Scientist: The target is the protease inhibitor Inh from an unclassified Variovorax, possibly one domain of it: MNRMPMLCLIAFTALNCDAQTEALDGAWVAKWNAPNGTGREAKVAIKGEQGTWKMATSRMNREDPCNGNPIPFDVSKSDEGVAFAMSPSKGMAGCGQDYTLKMKKVDDKTMEGSFRDGRTFTVTRQ

The starting nanobody, numbered sequentially rather than by an antibody scheme, is: QVQLVESGGGLVQVGGSLRLSCVVSGSIFRYGGVGWYRQAPGKRREMVADISTSGSTNYAGSVKGRFTISRDNAKKTSYLQMNNVKPEDTGVYYCRLELFHDYWGQGTQVTVSS

Predicted structure:
């Protein structure tokens, strides 16, 4: 029974190196607007330090190769917030370049961030 | 790296015509819809027209009947034909390719003068 560092000590019976990772585990929905104001969303699943991002189909993205499979990402945490290191290149050929989404926790159910073009997105626990 | 380059902007008289082009570097052009947007000084960037990969089009009400969007997949190019231009059409025109990422061009200035 132990005895792990604080990151691992949520309960006496658990080895809790992944306590903060478990705080993010589960199903989330990301939401943002397209530049024309039309809503967009993605289903997000996090388990441990890994997750998937599956963008909902729209009239404009129906043939996007990223729609075939959920896009994998790695989760990291720092003093600056939460980051998803997106790997669309591992999801599907032609699905675009890898990049990082950065966000901050707003509360225990909501994270907020911005894409490179300045548009904001939210990630909300389901 | 995908790049979008707009061209064809410039001065045009009220009631005149202008054709803008957006050339996309890379084969990903065929996967995404193309949108044209404009931004006047002090205003938000607004949608003008878009065209899906299947060719379906949508227009802002303020330009419907005057502007026509098209795409040429072989040239990886979208066109915006602007007819009967008005002073309110003045602004920087941007193209956008919608995929998993949104890709934007740098913009081309259109100035409508009397």

Colleague: All structures and binding effects here come from computational prediction, not laboratory measurement.

Scientist: Is the effect of the binder replacement Glu98Ile on affinity positive, negative, or null?

Colleague: Strongly negative, as predicted. Glu98, in CDR3, forms a salt bridge with target Arg40 and rests against Met60. Isoleucine cannot supply that charge, which may explain why no reliable complex emerges.

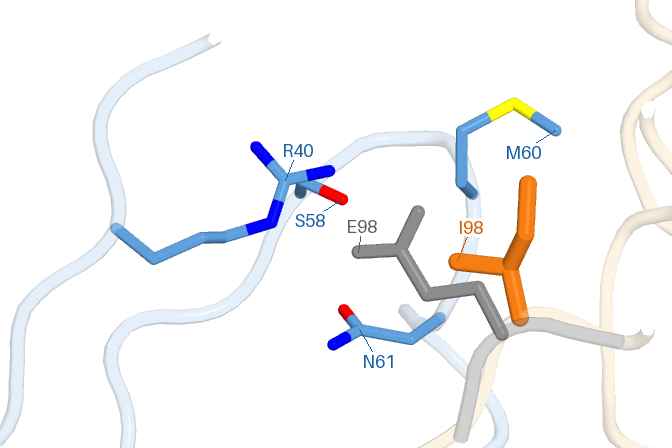
Glu98Ile near target Arg40 and Met60, with the old side chain gray, the new one orange and target residues blue. The close-ups each come from a single predicted structure, whose polar contacts are dashed; only those that persist from model to model count as bonds in the text.

Scientist: Might you tell me whether His101Ile makes it a weaker binder?

Colleague: Not weaker; predicted stronger, in fact. Both CDR3 side chains lie against target Tyr99, and nonpolar isoleucine may suit that ring better. Binder Ile28 also gains contact with target Cys95 and Gly96, although contacts with target Asp64 are lost. This candidate becomes the parent.

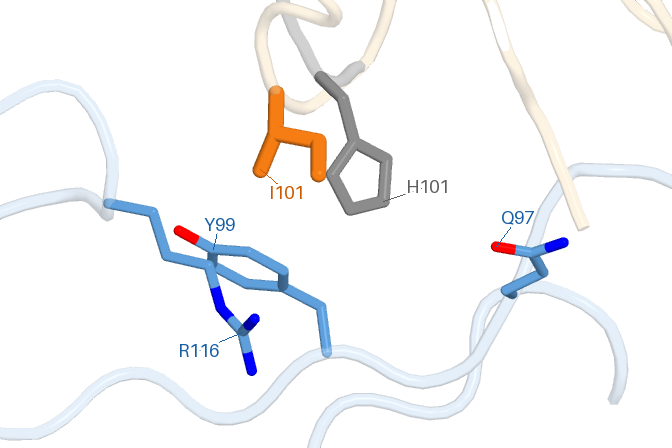
His101Ile beside target Gln97 and Tyr99.

Scientist: Do Thr53Asp, Phe100Ser and Ile101Phe together strengthen the hold on the target?

Colleague: No, predicted binding gets weaker. Asp53 in CDR2 adds hydrogen bonds to the target backbone, and Phe101 still meets target Tyr99. But Ser100 gives up phenylalanine's contacts with target Ile71, Met86, Pro88 and Tyr99, reaching Asp64 and Cys66 instead. That loss may outweigh the gains, though no replacement is isolated.

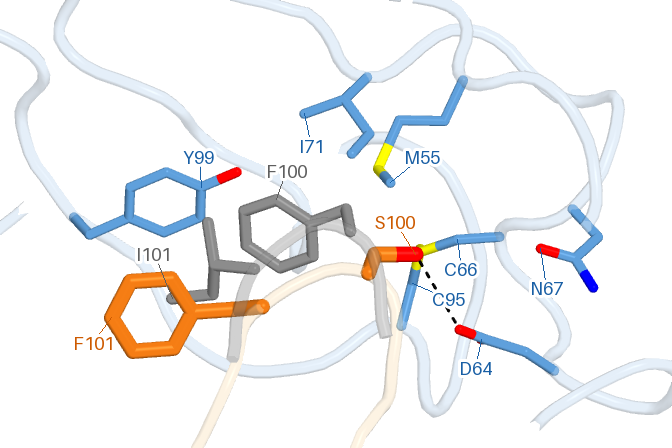
Phe100Ser and Ile101Phe near target Asp64, Cys66, Ile71 and Tyr99.

Scientist: Would Leu99Trp be considered affinity-maturing?

Colleague: No, it sharply erodes predicted affinity. Binder Leu99 only grazes target Met55, Cys66 and Asn67. With tryptophan the binder has no dependable placement, perhaps because the large ring lacks room.

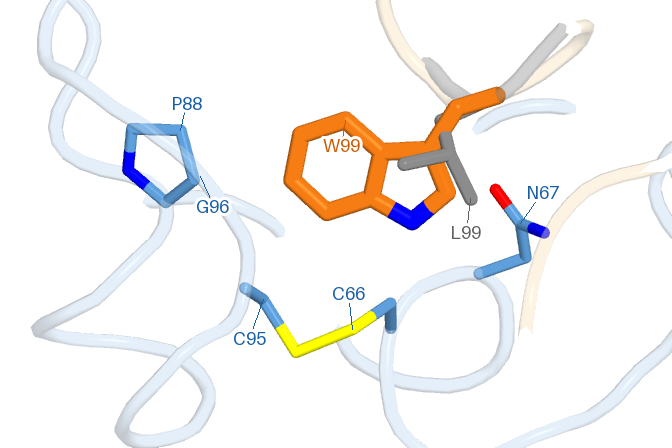
Leu99Trp, overlaid on the parent's pose, near target Cys66, Asn67 and Pro88.

Scientist: Is Gly33Glu with Val34Leu harmful or helpful?

Colleague: Very harmful, the prediction suggests. Both CDR1 residues brush target Met60 in the parent, and the candidate finds no convincing fit. Larger side chains may crowd this spot, but either could be responsible.

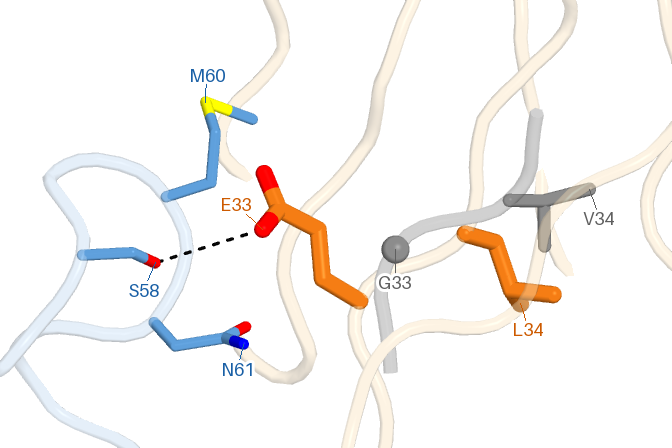
Gly33Glu and Val34Leu near target Ser58, Met60 and Asn61.

Scientist: What is the effect of Tyr31His, Thr57Gly and Phe100Gln on affinity?

Colleague: Positive, by prediction. In CDR1, Tyr31 lies against target Pro65 and Cys66, whereas His31 keeps Cys66 and hydrogen-bonds to Asp64 and, through backbone, Asn67. Gln100 retains target Ile71 and trades other nonpolar contacts for hydrogen bonds to the Cys66 and Cys95 backbone. Binder position 57 hardly reaches target Arg59 either way. The polar contacts plausibly help, but all three share the credit and enter the new parent.

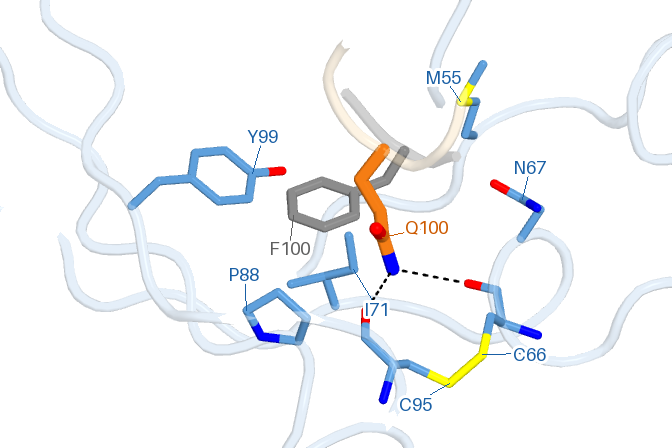
Phe100Gln near target Cys66, Ile71 and Cys95.

Scientist: Could you tell me whether Asp50Ala with Ile101Arg makes a weaker binder?

Colleague: Yes, a much weaker one is predicted, with no trustworthy complex. Asp50, in CDR2, makes a salt bridge with target Arg59, hydrogen-bonds to Asn36 and touches Met60. Alanine loses those polar bonds, while arginine brings charge where Ile101 meets target Tyr99 and Phe115. Either could hurt.

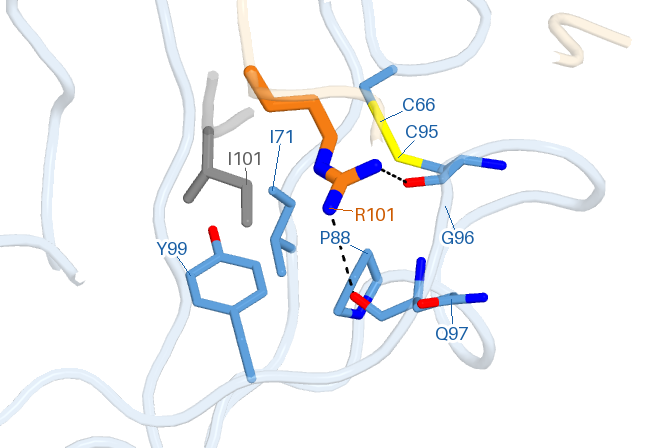
Ile101Arg near target Gln97 and Tyr99.

Scientist: Do His31Tyr, Gly32Ile and Asp50Leu strengthen the hold?

Colleague: No, modelled binding gets far weaker, and the placement is unresolved. Tyrosine is tolerated at binder position 31 in earlier parents, so I suspect the other two more: added bulk at Gly32, beside target Met60, and lost charge opposite Arg59.

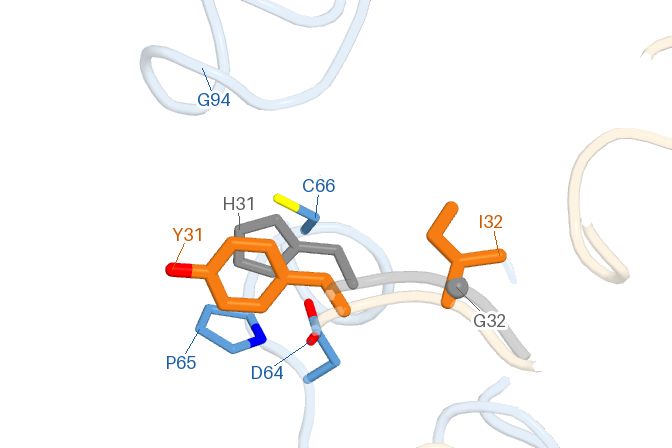
His31Tyr and Gly32Ile, overlaid on the parent's pose, near target Asp64, Pro65 and Cys66.

Scientist: Would Gly33Thr, Arg96Glu and Asp102Glu count as affinity-maturing?

Colleague: No, they badly erode computed affinity. In CDR3, Arg96 sits near the like-charged target Arg40; Glu96 instead forms salt bridges with Arg40 and Arg59. Glu102 keeps target Arg119 and adds Arg40, while Thr33 bonds to the Arg59 backbone. But the binder shifts, and its framework Tyr37 and Met47 leave target Pro35 and Asn36. The extra salt bridges apparently cannot compensate.

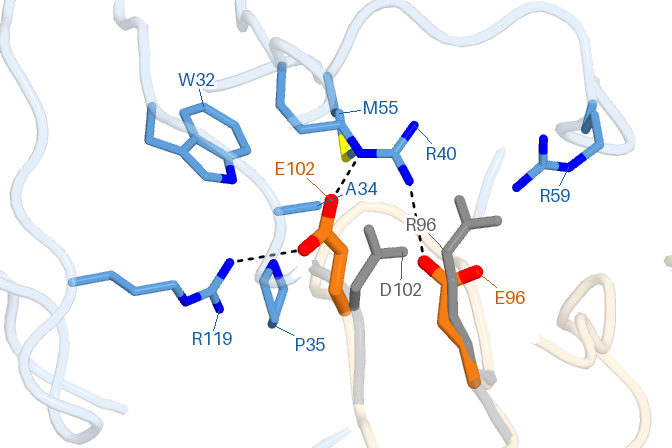
Asp102Glu and Arg96Glu near target Arg40, Arg59 and Arg119, with the parent overlaid on the new pose.

Scientist: Are His31Asn, Glu98Leu and Asp102Leu helpful or harmful?

Colleague: Very harmful in the prediction, which settles on no clear complex. The leucines remove Glu98's salt bridge to target Arg40 and Asp102's to Arg119, while asparagine may disturb the hydrogen bond to target Asp64. Given Glu98Ile, the first loss alone might suffice.

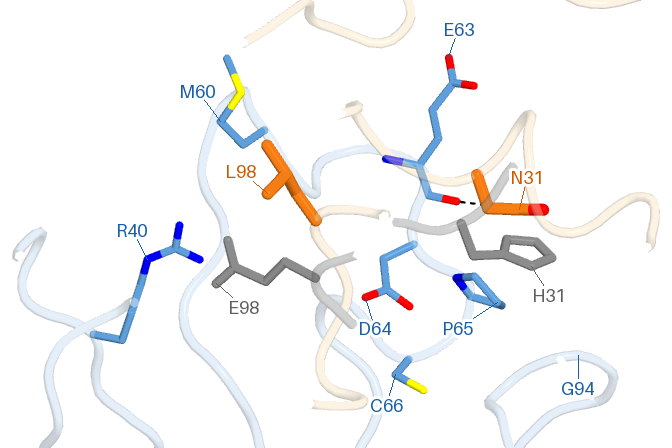
His31Asn and Glu98Leu near target Arg40, Met60 and Asp64.

Scientist: Is Gly32Phe with Asp50Glu positive, negative, or null for affinity?

Colleague: Strongly negative, as modelled, with no credible arrangement. Glutamate keeps the charge facing target Arg59 but is longer, and phenylalanine adds a ring near Met60. Either may fit poorly.

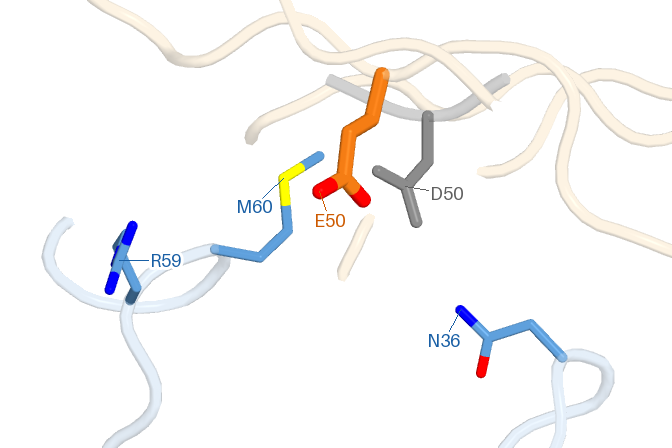
Asp50Glu near target Asn36, Arg59 and Met60.

Scientist: I wonder whether His31Lys, Ser52Trp and Arg96Leu make a weaker binder.

Colleague: Yes, predicted far weaker. Lys31 touches target Pro65 but loses histidine's hydrogen bonds, and Leu96 keeps arginine's contact with target Pro35. In CDR2, Trp52 extends serine's Met60 contact to target Arg59, yet binder Asp50 and Ser56 lose their bonds to that arginine. Tryptophan may disrupt this network, though it isn't isolated.

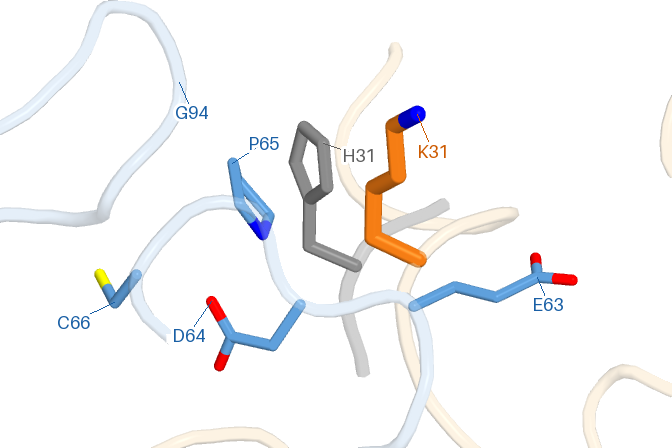
His31Lys near target Asp64, Pro65 and Cys66.

Scientist: Does Gly35Ser strengthen the hold?

Colleague: No, predicted binding gets much weaker. Neither residue at this CDR1 position steadily contacts the target. Binder Gln100 loses its hydrogen bond to the target Cys66 backbone, but the contacts don't explain so large a drop.

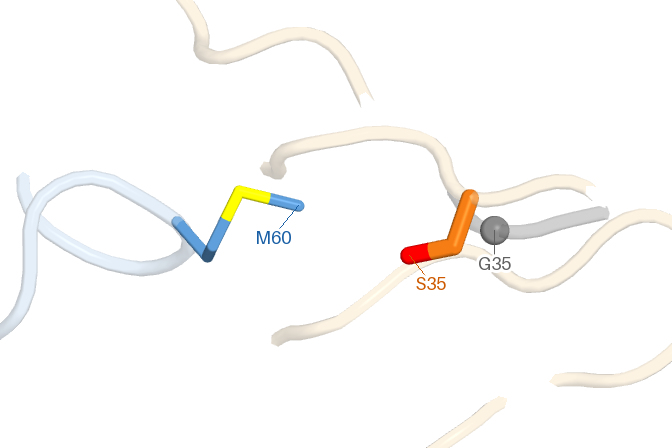
Gly35Ser near target Met60.

Scientist: Would Asp50Tyr be considered affinity-maturing?

Colleague: No, expected affinity falls steeply, and no reliable complex forms. This single replacement swaps the partner of target Arg59 and Asn36 for a large neutral ring. With the other variants here, it suggests a need for a short acid.

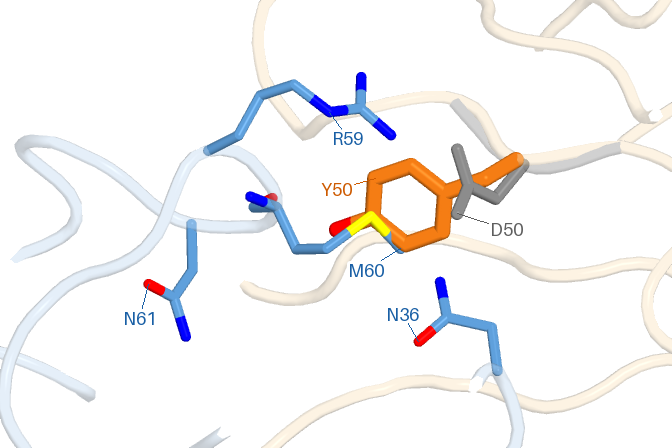
Asp50Tyr, overlaid on the parent's pose, near target Asn36, Arg59 and Met60.

Scientist: Is Gly35Ser with Arg96Leu harmful or helpful?

Colleague: Helpful, the prediction indicates, and this becomes the parent. Ser35 just brushes target Met60. Leu96 keeps target Pro35 and removes the positive charge near Arg40, probably easing repulsion. Binder Thr53 and Leu99 gain target Glu63 and Asp64, while His31 moves from Asp64 to Pro65. Since Ser35 alone fares badly, leucine makes the difference in this background, although it doesn't rescue the candidate with Lys31 and Trp52.

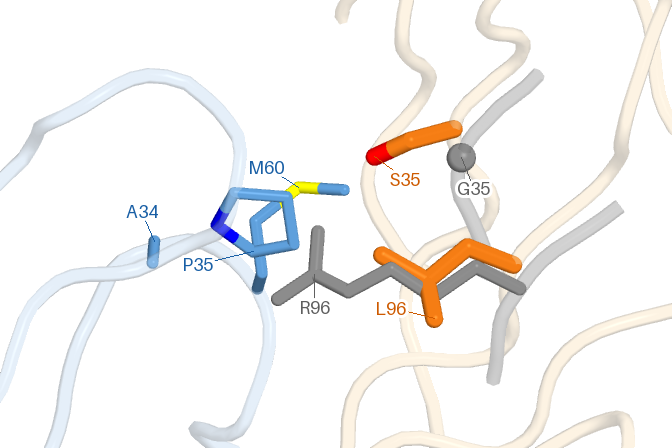
Arg96Leu and Gly35Ser near target Pro35 and Met60.

Scientist: What is the effect of Leu96Asn with Asp102Glu on affinity?

Colleague: Strongly negative, by prediction, leaving the placement uncertain. Asparagine puts a polar group against target Pro35, and glutamate lengthens an acid that now bridges target Arg40 and Arg119. Either could be the cause.

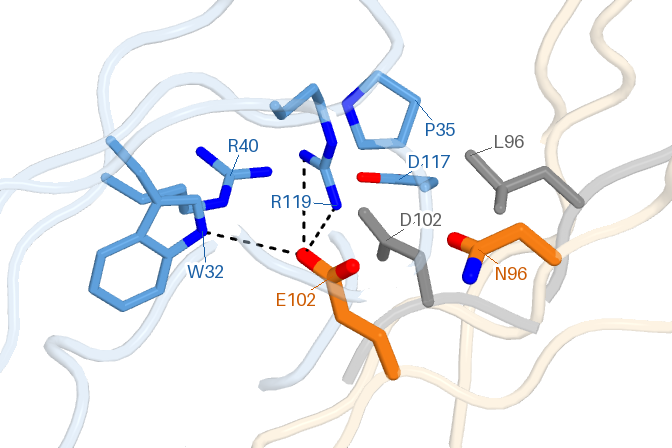
Asp102Glu and Leu96Asn near target Pro35, Arg40 and Arg119.

Scientist: Which design is best overall?

Colleague: The one carrying Tyr31His, Gly35Ser, Thr57Gly, Arg96Leu, Phe100Gln and His101Ile. It has a confidently modelled interface and is predicted to bind far better than the start: QVQLVESGGGLVQVGGSLRLSCVVSGSIFRHGGVSWYRQAPGKRREMVADISTSGSGNYAGSVKGRFTISRDNAKKTSYLQMNNVKPEDTGVYYCLLELQIDYWGQGTQVTVSS

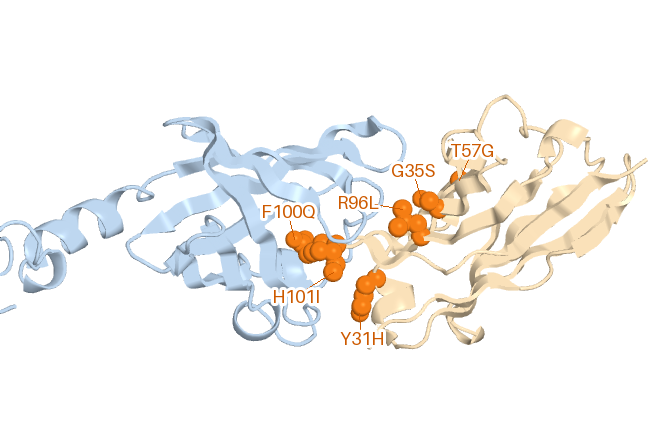
The final complex, with the target pale blue, the binder pale orange and side chains that differ from the start as orange spheres.

Scientist: What does this target want from a binder?

Colleague: The predictions favor acids facing its arginines: binder Asp50 for Arg59, Glu98 for Arg40, and Asp102 for Arg40 and Arg119. Single replacements support the first two. They also favor nonpolar contacts, with binder Leu96, Tyr37 and Trp104 against target Pro35, and Ile101 against target Tyr99. Binder His31 and Gln100 suit the region around target Pro65 and Cys66, though they arrive together.

They disfavor removing those acids, or putting tryptophan at binder position 99. Combined replacements also caution against lengthening the aspartates or enlarging Gly32, Gly33 or Ser52, and against gaining salt bridges at the cost of the framework's contacts with target Pro35 and Asn36.